Target, the bacterial co-chaperonin GroES: MLRPLGDRVIIKVVELEEKTASGIVLPDSAKEKPQQGEVVAVGNGRIEDGKRVELDVKVGDQVIYSKYAGTEVKHDNQEYLILRESDILAIVE

Starting antibody Fv, with heavy and light chains each numbered sequentially: VH: QVQLVQSGSEVKKPGASVTVSCKASGYNLDFIFFHWVRQAPGQGLEWIGWINLSQDHTNYGQKFEDRVSMTRETSISTAYMELRSLRSDDTAVYYCLTYQHGGGGYFDYWGQGTLVTVSS VL: DIQMTQSPSTLSASVGDRVTITCRASQTYISGSAWYQQKPGKAPNILIYKDDKLANGVPARFSGGGSGTEFTLTISGLQPDDFATYYCQQKRRRRWTFGQGTKVEIK

Structure prediction before any mutation:
Amino acid sequence: MLRPLGDRVIIKVVELEEKTASGIVLPDSAKEKPQQGEVVAVGNGRIEDGKRVELDVKVGDQVIYSKYAGTEVKHDNQEYLILRESDILAIVE
Amino acid sequence: QVQLVQSGSEVKKPGASVTVSCKASGYNLDFIFFHWVRQAPGQGLEWIGWINLSQDHTNYGQKFEDRVSMTRETSISTAYMELRSLRSDDTAVYYCLTYQHGGGGYFDYWGQGTLVTVSS
Amino acid sequence: DIQMTQSPSTLSASVGDRVTITCRASQTYISGSAWYQQKPGKAPNILIYKDDKLANGVPARFSGGGSGTEFTLTISGLQPDDFATYYCQQKRRRRWTFGQGTKVEIK
Repeated sequence: MLRPLGDRVIIKVVELEEKTASGIVLPDSAKEKPQQGEVVAVGNGRIEDGKRVELDVKVGDQVIYSKYAGTEVKHDNQEYLILRESDILAIVE
Repeated sequence: QVQLVQSGSEVKKPGASVTVSCKASGYNLDFIFFHWVRQAPGQGLEWIGWINLSQDHTNYGQKFEDRVSMTRETSISTAYMELRSLRSDDTAVYYCLTYQHGGGGYFDYWGQGTLVTVSS
Repeated sequence: DIQMTQSPSTLSASVGDRVTITCRASQTYISGSAWYQQKPGKAPNILIYKDDKLANGVPARFSGGGSGTEFTLTISGLQPDDFATYYCQQKRRRRWTFGQGTKVEIK
């Protein structure tokens, strides 16, 4: 089980639709990872001037993040992305 | 495939507490969210809250915040929902449920349900 | 929490009919809706996710639609197996809400 450190966040990327009704395979550009994910773990926050700064992002949030941000991690045949909070652009409400 | 197996039915008196368990098996269980929903006889579905398996984070429906506690045991992929200060209108079938990772919170896995009866 | 209102509460229809169930949310939510079917004594099963996507094994006569605060489930050519109760579902920032249900009965 992965535990993010500091202001890091682990997300599970929203899966792309794999097949069309007609069986058409989408172009490679359409197969790029979406810029949306579900937050599955959050760090305890970074320390600034001896104080813990908690994240605004919470476990269970859907988020929009910067394209190409973060570090990919494979765990148990599942793909996760580890981001810093600053890589997260918006929370989907 | 994910499978959810719940504990057996319970009969309780008003004022008591009940705990329902939900064990997940299958693949893709890391970071799974266990959700709880109830259905009173002849009534609709009511969302209670969720707990994340990997972290002890919870989120409860406003109606339940003061009476519900959700916990988990990660080593056995099991979630627990405790409802305290039971009333007769808490009689319901309680379901645990989840969704595939990355699926955006659309519940495609449901436990078999646990009937909790509260009667004096 | 989002308030969800389904209409109608009960719907009487015949085999072969086209029926539409509507769900209204109290607030706009962009990430999509879901629809579930429940038969007596059983847990609900998902029919539609992300507004208009069919879950695995769901017949093509089911379709989802709508946007903003109004979402629909349509059954084209109602079959005997479709007499059940249907629930819509929405979420907003880590919280979920179901509609109160629509019972589809045989006329």

Every structure and every effect on binding here is computed, not measured.

## Round 1

Problem: Light Ser31, in CDR-L1, only grazes target Val92. Is light Ser31Ile predicted to help binding, hinder it, or neither?

Solution: It hinders, so the starting design remains the parent, the best design so far. The variant cannot be placed reliably on the target. A branched side chain may crowd this edge, though the contacts do not establish that.

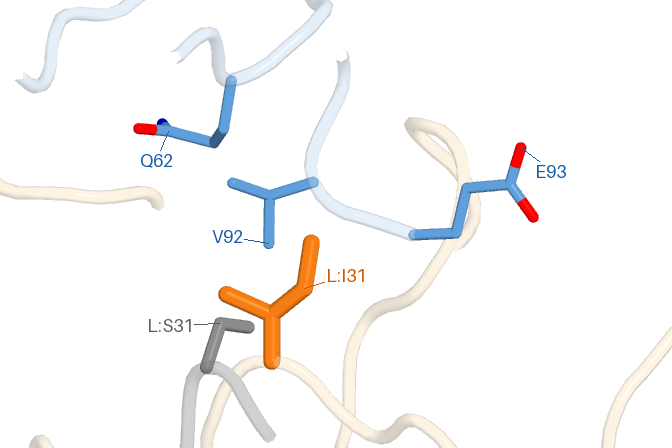
Light Ser31Ile near target Val92 and Glu93, with the old side chain gray, the new one orange and target residues blue. Only one of the repeated predictions is pictured each time, with dashes for its possible hydrogen bonds; only those that persist from model to model count as bonds in the text.

## Round 2

Problem: In CDR-H1, heavy Asn28 hydrogen-bonds to target Gln78, and heavy Phe31 lies against target Met1, Leu2, Val40, Ala41 and Tyr80. How does heavy Asn28Gln + heavy Phe31Tyr affect the modelled bound state?

Solution: It is destabilised, and the parent stays. No dependable pose emerges. A longer amide could misalign the hydrogen bond, or a hydroxyl could sit poorly in a greasy patch.

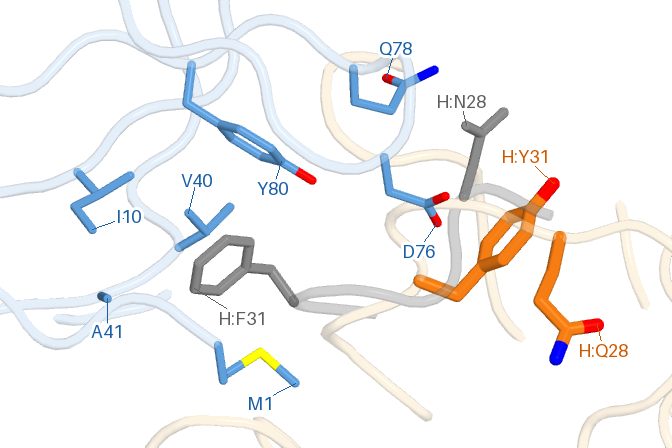
Heavy Phe31Tyr + heavy Asn28Gln near target Met1, Val40, Gln78 and Tyr80.

## Round 3

Problem: Heavy Asn28 bonds to target Gln78, and heavy Phe33 covers target Val40, Val59 and Gly60. Light Arg93, in CDR-L3, forms a salt bridge with target Asp61 and contacts target Asp56, Ile91 and Glu93. Is heavy Asn28Ser + heavy Phe33Ile + light Arg93Tyr expected to at least match the parent?

Solution: No, it falls short and is dropped. Its placement is uncertain. Losing a broad ring or a charge pair could each be costly, but the edits cannot be separated.

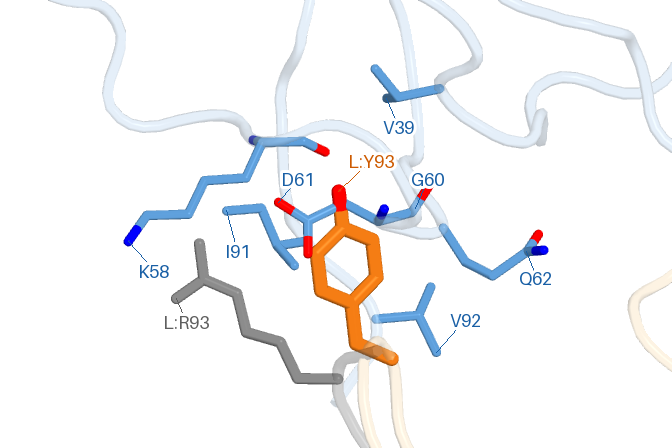
Light Arg93Tyr near target Asp61 and Ile91.

## Round 4

Problem: Heavy Ser54, in CDR-H2, touches target Met1. Heavy Tyr99, in CDR-H3, rests against target Glu38 and hydrogen-bonds to it. What is the predicted verdict on heavy Ser54Arg + heavy Tyr99Val?

Solution: A hindrance, so the parent stands. The model finds no convincing arrangement. Valine has no hydroxyl to offer the glutamate, and arginine may be a poor neighbour for methionine.

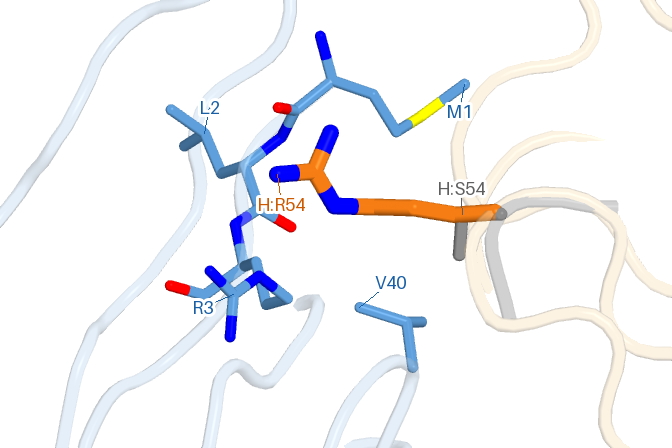
Heavy Ser54Arg near target Met1, Leu2 and Arg3.

## Round 5

Problem: Heavy Asp30 touches target Met1 and hydrogen-bonds to target His75, close to the like-charged target Asp76. Light Tyr29 brushes target Glu93, and light Arg93 pairs with target Asp61. What does heavy Asp30Tyr + light Tyr29Asn + light Arg93Ser do to the computed complex?

Solution: It destabilises it, and nothing is kept. The new contacts are unresolved. Any relief from repulsion at heavy position 30 may be outweighed by giving up the salt bridge.

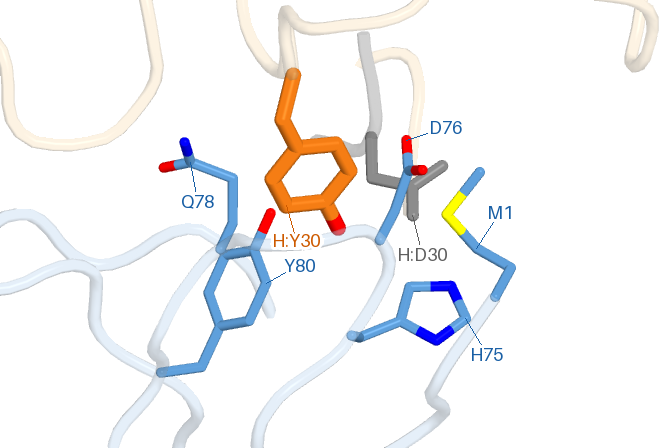
Heavy Asp30Tyr near target His75, Asp76 and Gln78.

## Round 6

Problem: Heavy His57, in CDR-H2, leans on target Val59, while light Arg93 sits among target Asp56, Asp61 and Glu93. Does heavy His57Val + light Arg93Tyr hold the parent's level of predicted binding?

Solution: No, and the parent is retained. No trustworthy pose results. Valine is a chemically reasonable partner for valine, so suspicion falls on removing a positive charge from acidic surroundings.

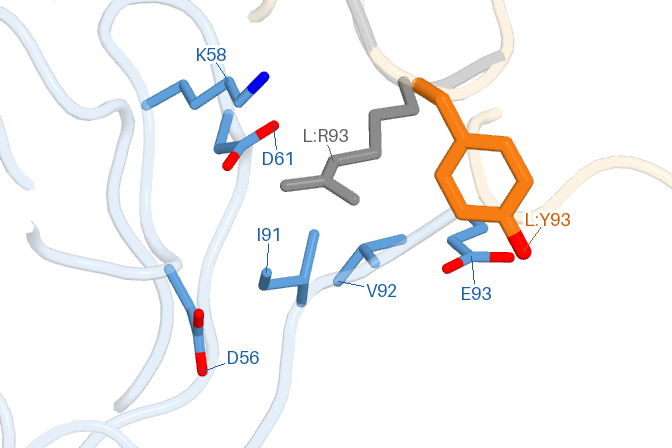
Light Arg93Tyr near target Asp56, Asp61 and Glu93.

## Round 7

Problem: Heavy Asp30 hydrogen-bonds to target His75, with target Asp76 nearby. Is heavy Asp30Glu a help, a hindrance or neither for modelled binding?

Solution: A hindrance, and it is set aside. The binding geometry is uncertain. Since the charge is unchanged, the extra methylene probably puts the carboxylate in a less suitable place.

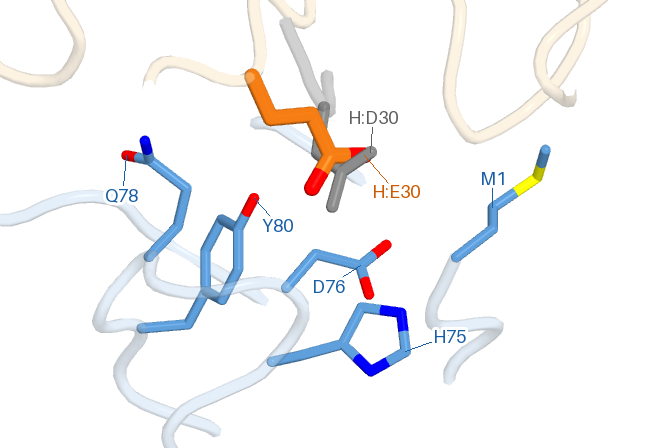
Heavy Asp30Glu near target His75, Asp76 and Tyr80.

## Round 8

Problem: Heavy Phe31 occupies the patch around target Leu2 and Val40, heavy Tyr99 bonds to target Glu38, and heavy Gly104 skims target Gln62. How does the predicted bound state respond to heavy Phe31Ile + heavy Tyr99Trp + heavy Gly104Ser?

Solution: It is destabilised, leaving the parent in place. No pose is well supported. Reshaping either aromatic contact could hurt, as could restricting the glycine-rich CDR-H3.

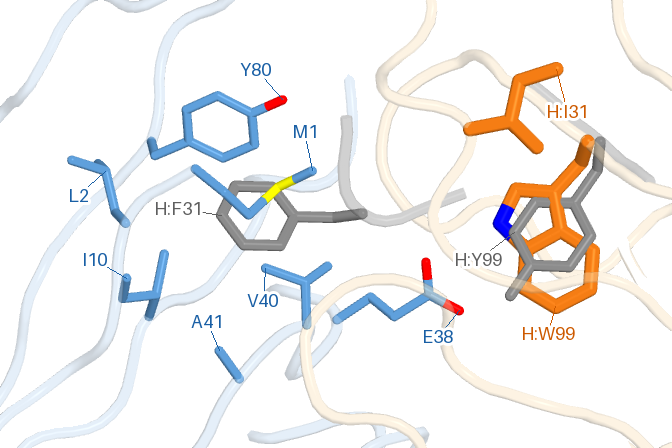
Heavy Phe31Ile + heavy Tyr99Trp near target Leu2, Glu38 and Val40.

## Round 9

Problem: Heavy Phe33 spans target Val40, Val59 and Gly60, and heavy Ser54 meets target Met1. Light Arg94, in CDR-L3, runs along target Lys58, Gly60 and Asp61 and hydrogen-bonds to the backbone of target Val59. Is heavy Phe33Arg + heavy Ser54Gln + light Arg94Leu computed to be at least as good as the parent?

Solution: No, it falls short and is discarded. It has no reliable placement. Arginine would bring charge onto a nonpolar surface, and leucine's side chain cannot hydrogen-bond, so either may contribute.

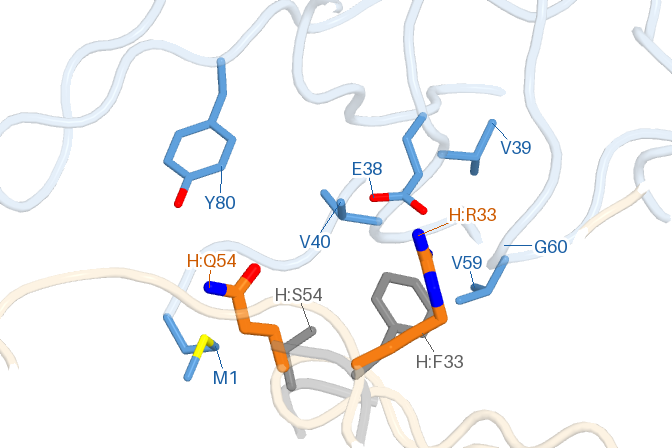
Heavy Phe33Arg + heavy Ser54Gln near target Met1, Val40 and Val59.

## Round 10

Problem: Heavy Phe31 contacts target Met1, Leu2, Val40, Ala41 and Tyr80. Does heavy Phe31Ile alone help or hinder predicted binding, or do neither?

Solution: It hinders, and the parent is unchanged. The model cannot settle on a pose. Hydrophobicity alone seems insufficient here, perhaps because isoleucine lacks the ring's reach and flat face.

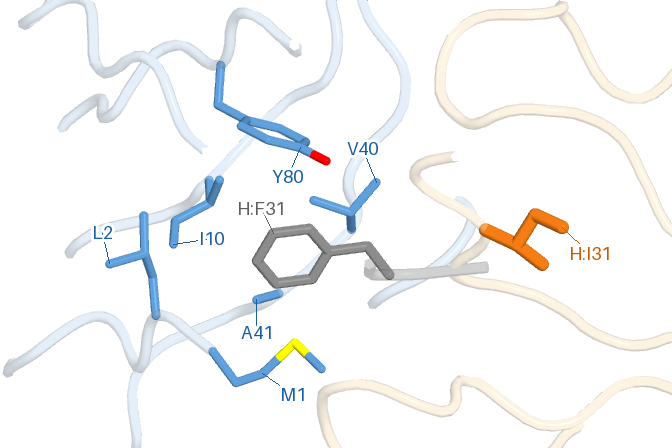
Heavy Phe31Ile near target Met1, Leu2, Val40 and Tyr80.

## Round 11

Problem: Heavy Ser54 touches target Met1, and heavy His57 touches target Val59. Light Arg94 bonds to the backbone of target Val59, beside the like-charged target Lys58. How would you characterise the modelled bound state after heavy Ser54Trp + heavy His57Ile + light Arg94Gln?

Solution: It is stabilised, and this variant becomes the parent. Heavy Trp54 spreads across target Met1, Leu2, Val40, His75 and Tyr80, while heavy Ile57 stays on target Val59. Light Gln94 keeps the backbone bond and adds a hydrogen bond to target Asp61.

Nearby, heavy Phe31 gives up target Val40 and Tyr80, heavy Ile32 gains target Val40, and heavy Phe33 reaches target Glu38. The large indole filling a mostly nonpolar patch is a plausible explanation, although no edit is isolated.

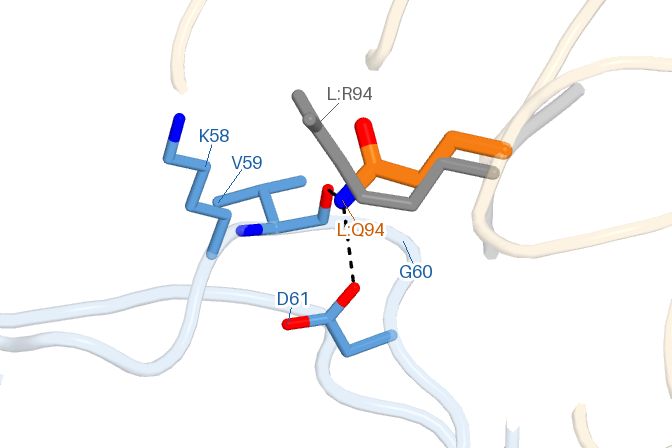
Light Arg94Gln near target Lys58, Val59, Gly60 and Asp61.

## Round 12

Problem: Heavy Ile57 rests on target Val59. Heavy His101, in CDR-H3, touches target Lys12 and hydrogen-bonds to target Gln78. Does heavy Ile57Trp + heavy His101Asn equal or beat the parent's expected binding?

Solution: No, it falls far short and is dropped. Its contacts cannot be read with confidence. Tryptophan may be too bulky here, or asparagine may fail to replace the histidine ring.

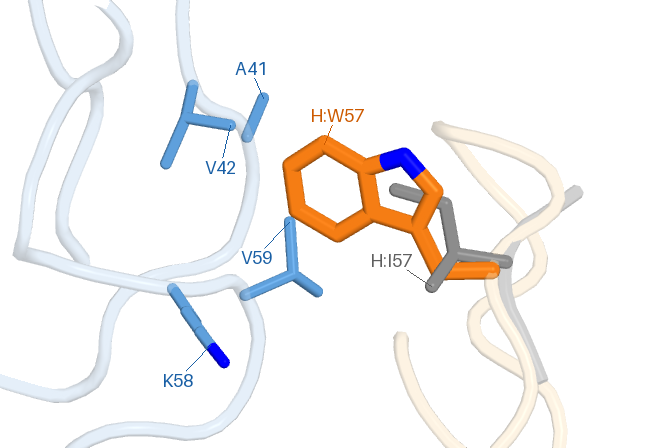
Heavy Ile57Trp near target Lys58 and Val59.

## Round 13

Problem: Light Gln94 touches target Gly60 and hydrogen-bonds to target Asp61 and the backbone of target Val59. What is your verdict on light Gln94Arg for predicted binding?

Solution: A help, and it is carried forward. Arginine keeps the backbone bond and lies along target Lys58, Gly60 and Asp61. Its longer contact surface apparently outweighs both the like charge of target Lys58 and a lost backbone bond between light Ser31 and target Glu93. This reversal also points to the heavy-chain edits as the source of round 11's gain.

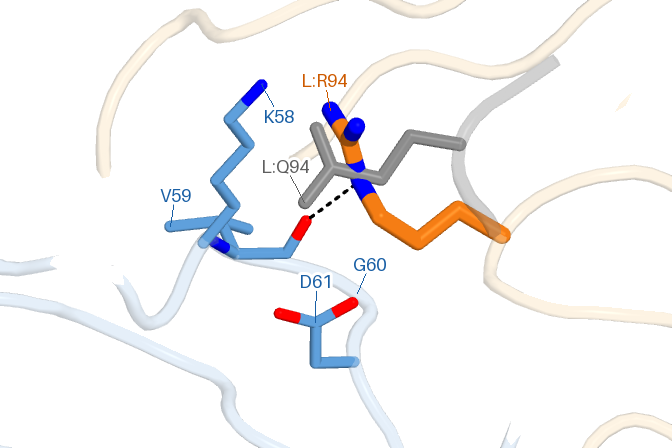
Light Gln94Arg near target Lys58, Val59, Gly60 and Asp61.

## Round 14

Problem: Heavy His101 now touches target Lys12 and Tyr80, heavy Asp108 has no lasting target contact, and light Arg94 bonds to the backbone of target Val59. What happens to the computed bound state with heavy His101Glu + heavy Asp108Gln + light Arg94Phe?

Solution: It is greatly destabilised, so the parent stays. No credible pose is found. Phenylalanine lacks the hydrogen-bond donors that arginine and glutamine share, but the CDR-H3 edits could be just as responsible.

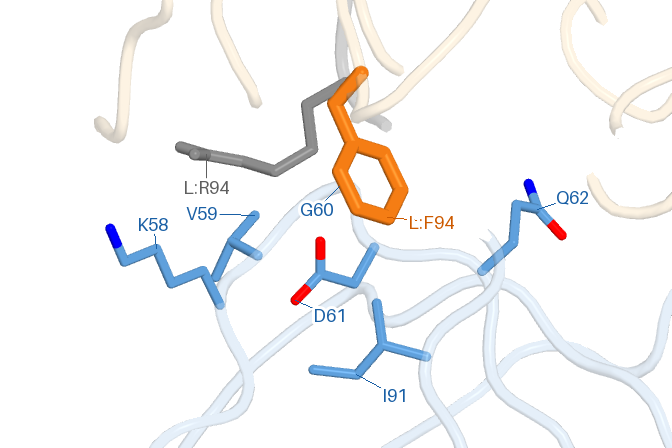
Light Arg94Phe near target Lys58, Val59 and Asp61.

## Round 15

Problem: Heavy Asn52, in CDR-H2, hydrogen-bonds to the backbone of target Val40 and touches target Val59. Light Leu54, in CDR-L2, makes no steady contact with the target. Is heavy Asn52Leu + light Leu54Ala predicted to clear the bar set by the parent?

Solution: No, it misses by a wide margin and is not kept. The pose is uncertain. Leucine at heavy position 52 could leave a target backbone group without a partner, though an indirect effect of the light edit is possible.

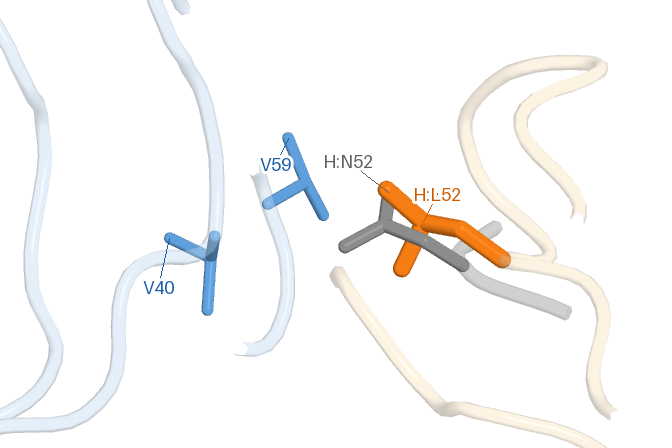
Heavy Asn52Leu near target Val40 and Val59.

## Round 16

Problem: Heavy Tyr99 lies against target Glu38 and hydrogen-bonds to it. Does heavy Tyr99Lys aid modelled binding, hinder it, or neither?

Solution: It hinders, and tyrosine stays. Lysine makes no stable target contact despite its complementary charge, and light Arg93 loses touch with target Ile91. A rigid ring holding a hydroxyl in place seems to matter more than charge, consistent with the losing valine and tryptophan variants.

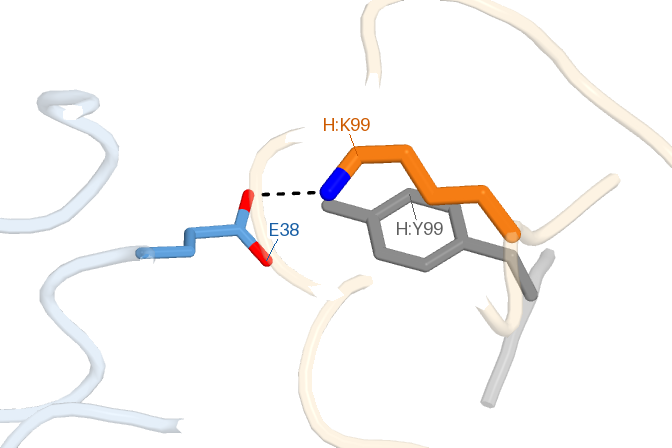
Heavy Tyr99Lys near target Glu38.

## Round 17

Problem: Heavy Trp50, in CDR-H2, covers target Val59 and Gly60. Heavy His101 meets target Lys12 and Tyr80, while light Ala55 has no regular target contact. How does heavy Trp50Arg + heavy His101Tyr + light Ala55Tyr affect the predicted complex?

Solution: It is strongly destabilised, and the parent stands. The variant cannot be positioned confidently. Trading an indole for a charge over a nonpolar surface is one likely cost, though every large loss involving heavy His101 leaves that edit under suspicion too.

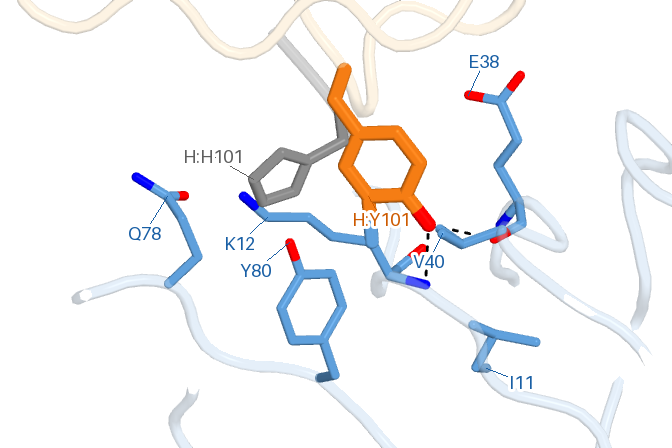
Heavy His101Tyr near target Lys12, Glu38 and Tyr80.

## Round 18

Problem: Heavy Ile57 sits against target Val59, and light Trp96, in CDR-L3, has no persistent target contact. Is heavy Ile57Val + light Trp96Tyr expected to bind at least as well as the parent?

Solution: Yes, it surpasses the parent and replaces it. Heavy Val57 keeps the contact with target Val59, and light Tyr96 just reaches target Glu38. These small changes do not clearly explain the gain. Valine's acceptability here does support light Arg93Tyr as the likelier problem in round 6.

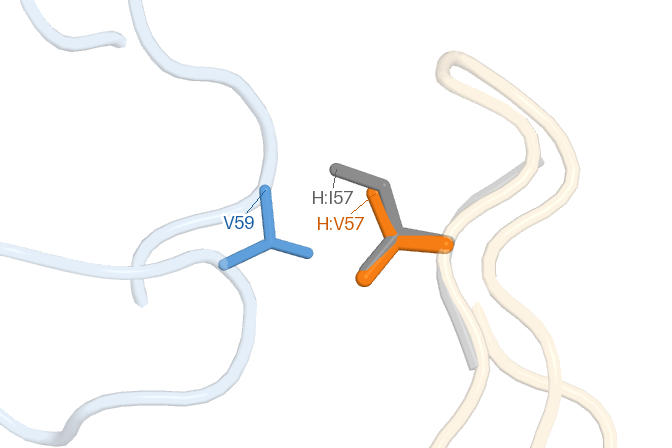
Heavy Ile57Val near target Val59.

## The design and its target

The best design overall: VH: QVQLVQSGSEVKKPGASVTVSCKASGYNLDFIFFHWVRQAPGQGLEWIGWINLWQDVTNYGQKFEDRVSMTRETSISTAYMELRSLRSDDTAVYYCLTYQHGGGGYFDYWGQGTLVTVSS VL: DIQMTQSPSTLSASVGDRVTITCRASQTYISGSAWYQQKPGKAPNILIYKDDKLANGVPARFSGGGSGTEFTLTISGLQPDDFATYYCQQKRRRRYTFGQGTKVEIK

It differs from the start by heavy Ser54Trp + heavy His57Val + light Trp96Tyr. Its predicted binding is far better, and its modelled interface is moderately confident.

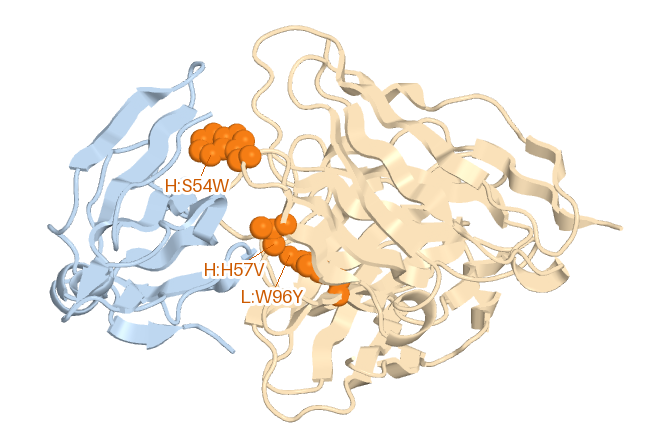
The whole final complex, with the target pale blue, the binder pale orange and side chains that differ from the start as orange spheres.

The predictions favor aromatic cover on the nonpolar surfaces of GroES. Heavy Trp54 lies across target Met1, Leu2, Ile10, Val40, His75 and Tyr80, while heavy Phe33 and Trp50 cover target Val59 and Gly60. A compact aliphatic residue at heavy position 57 is enough beside them.

Around that core, they favor well-placed polar groups: heavy Asn52 and Gln55 for the backbone of target Val40 and Val42, heavy Tyr99 for target Glu38, and the short heavy Asp30, which ends up bonded to target Tyr80. Light Arg93 supplies the salt bridge to target Asp61, and light Arg94 is preferred over glutamine even beside target Lys58.

They argue against lysine at heavy position 99, glutamate at heavy position 30, and isoleucine at heavy or light position 31. With less certainty, because these edits came in groups, they also discourage putting charge on the nonpolar core, replacing heavy Asn52 or His101, and removing light Arg93.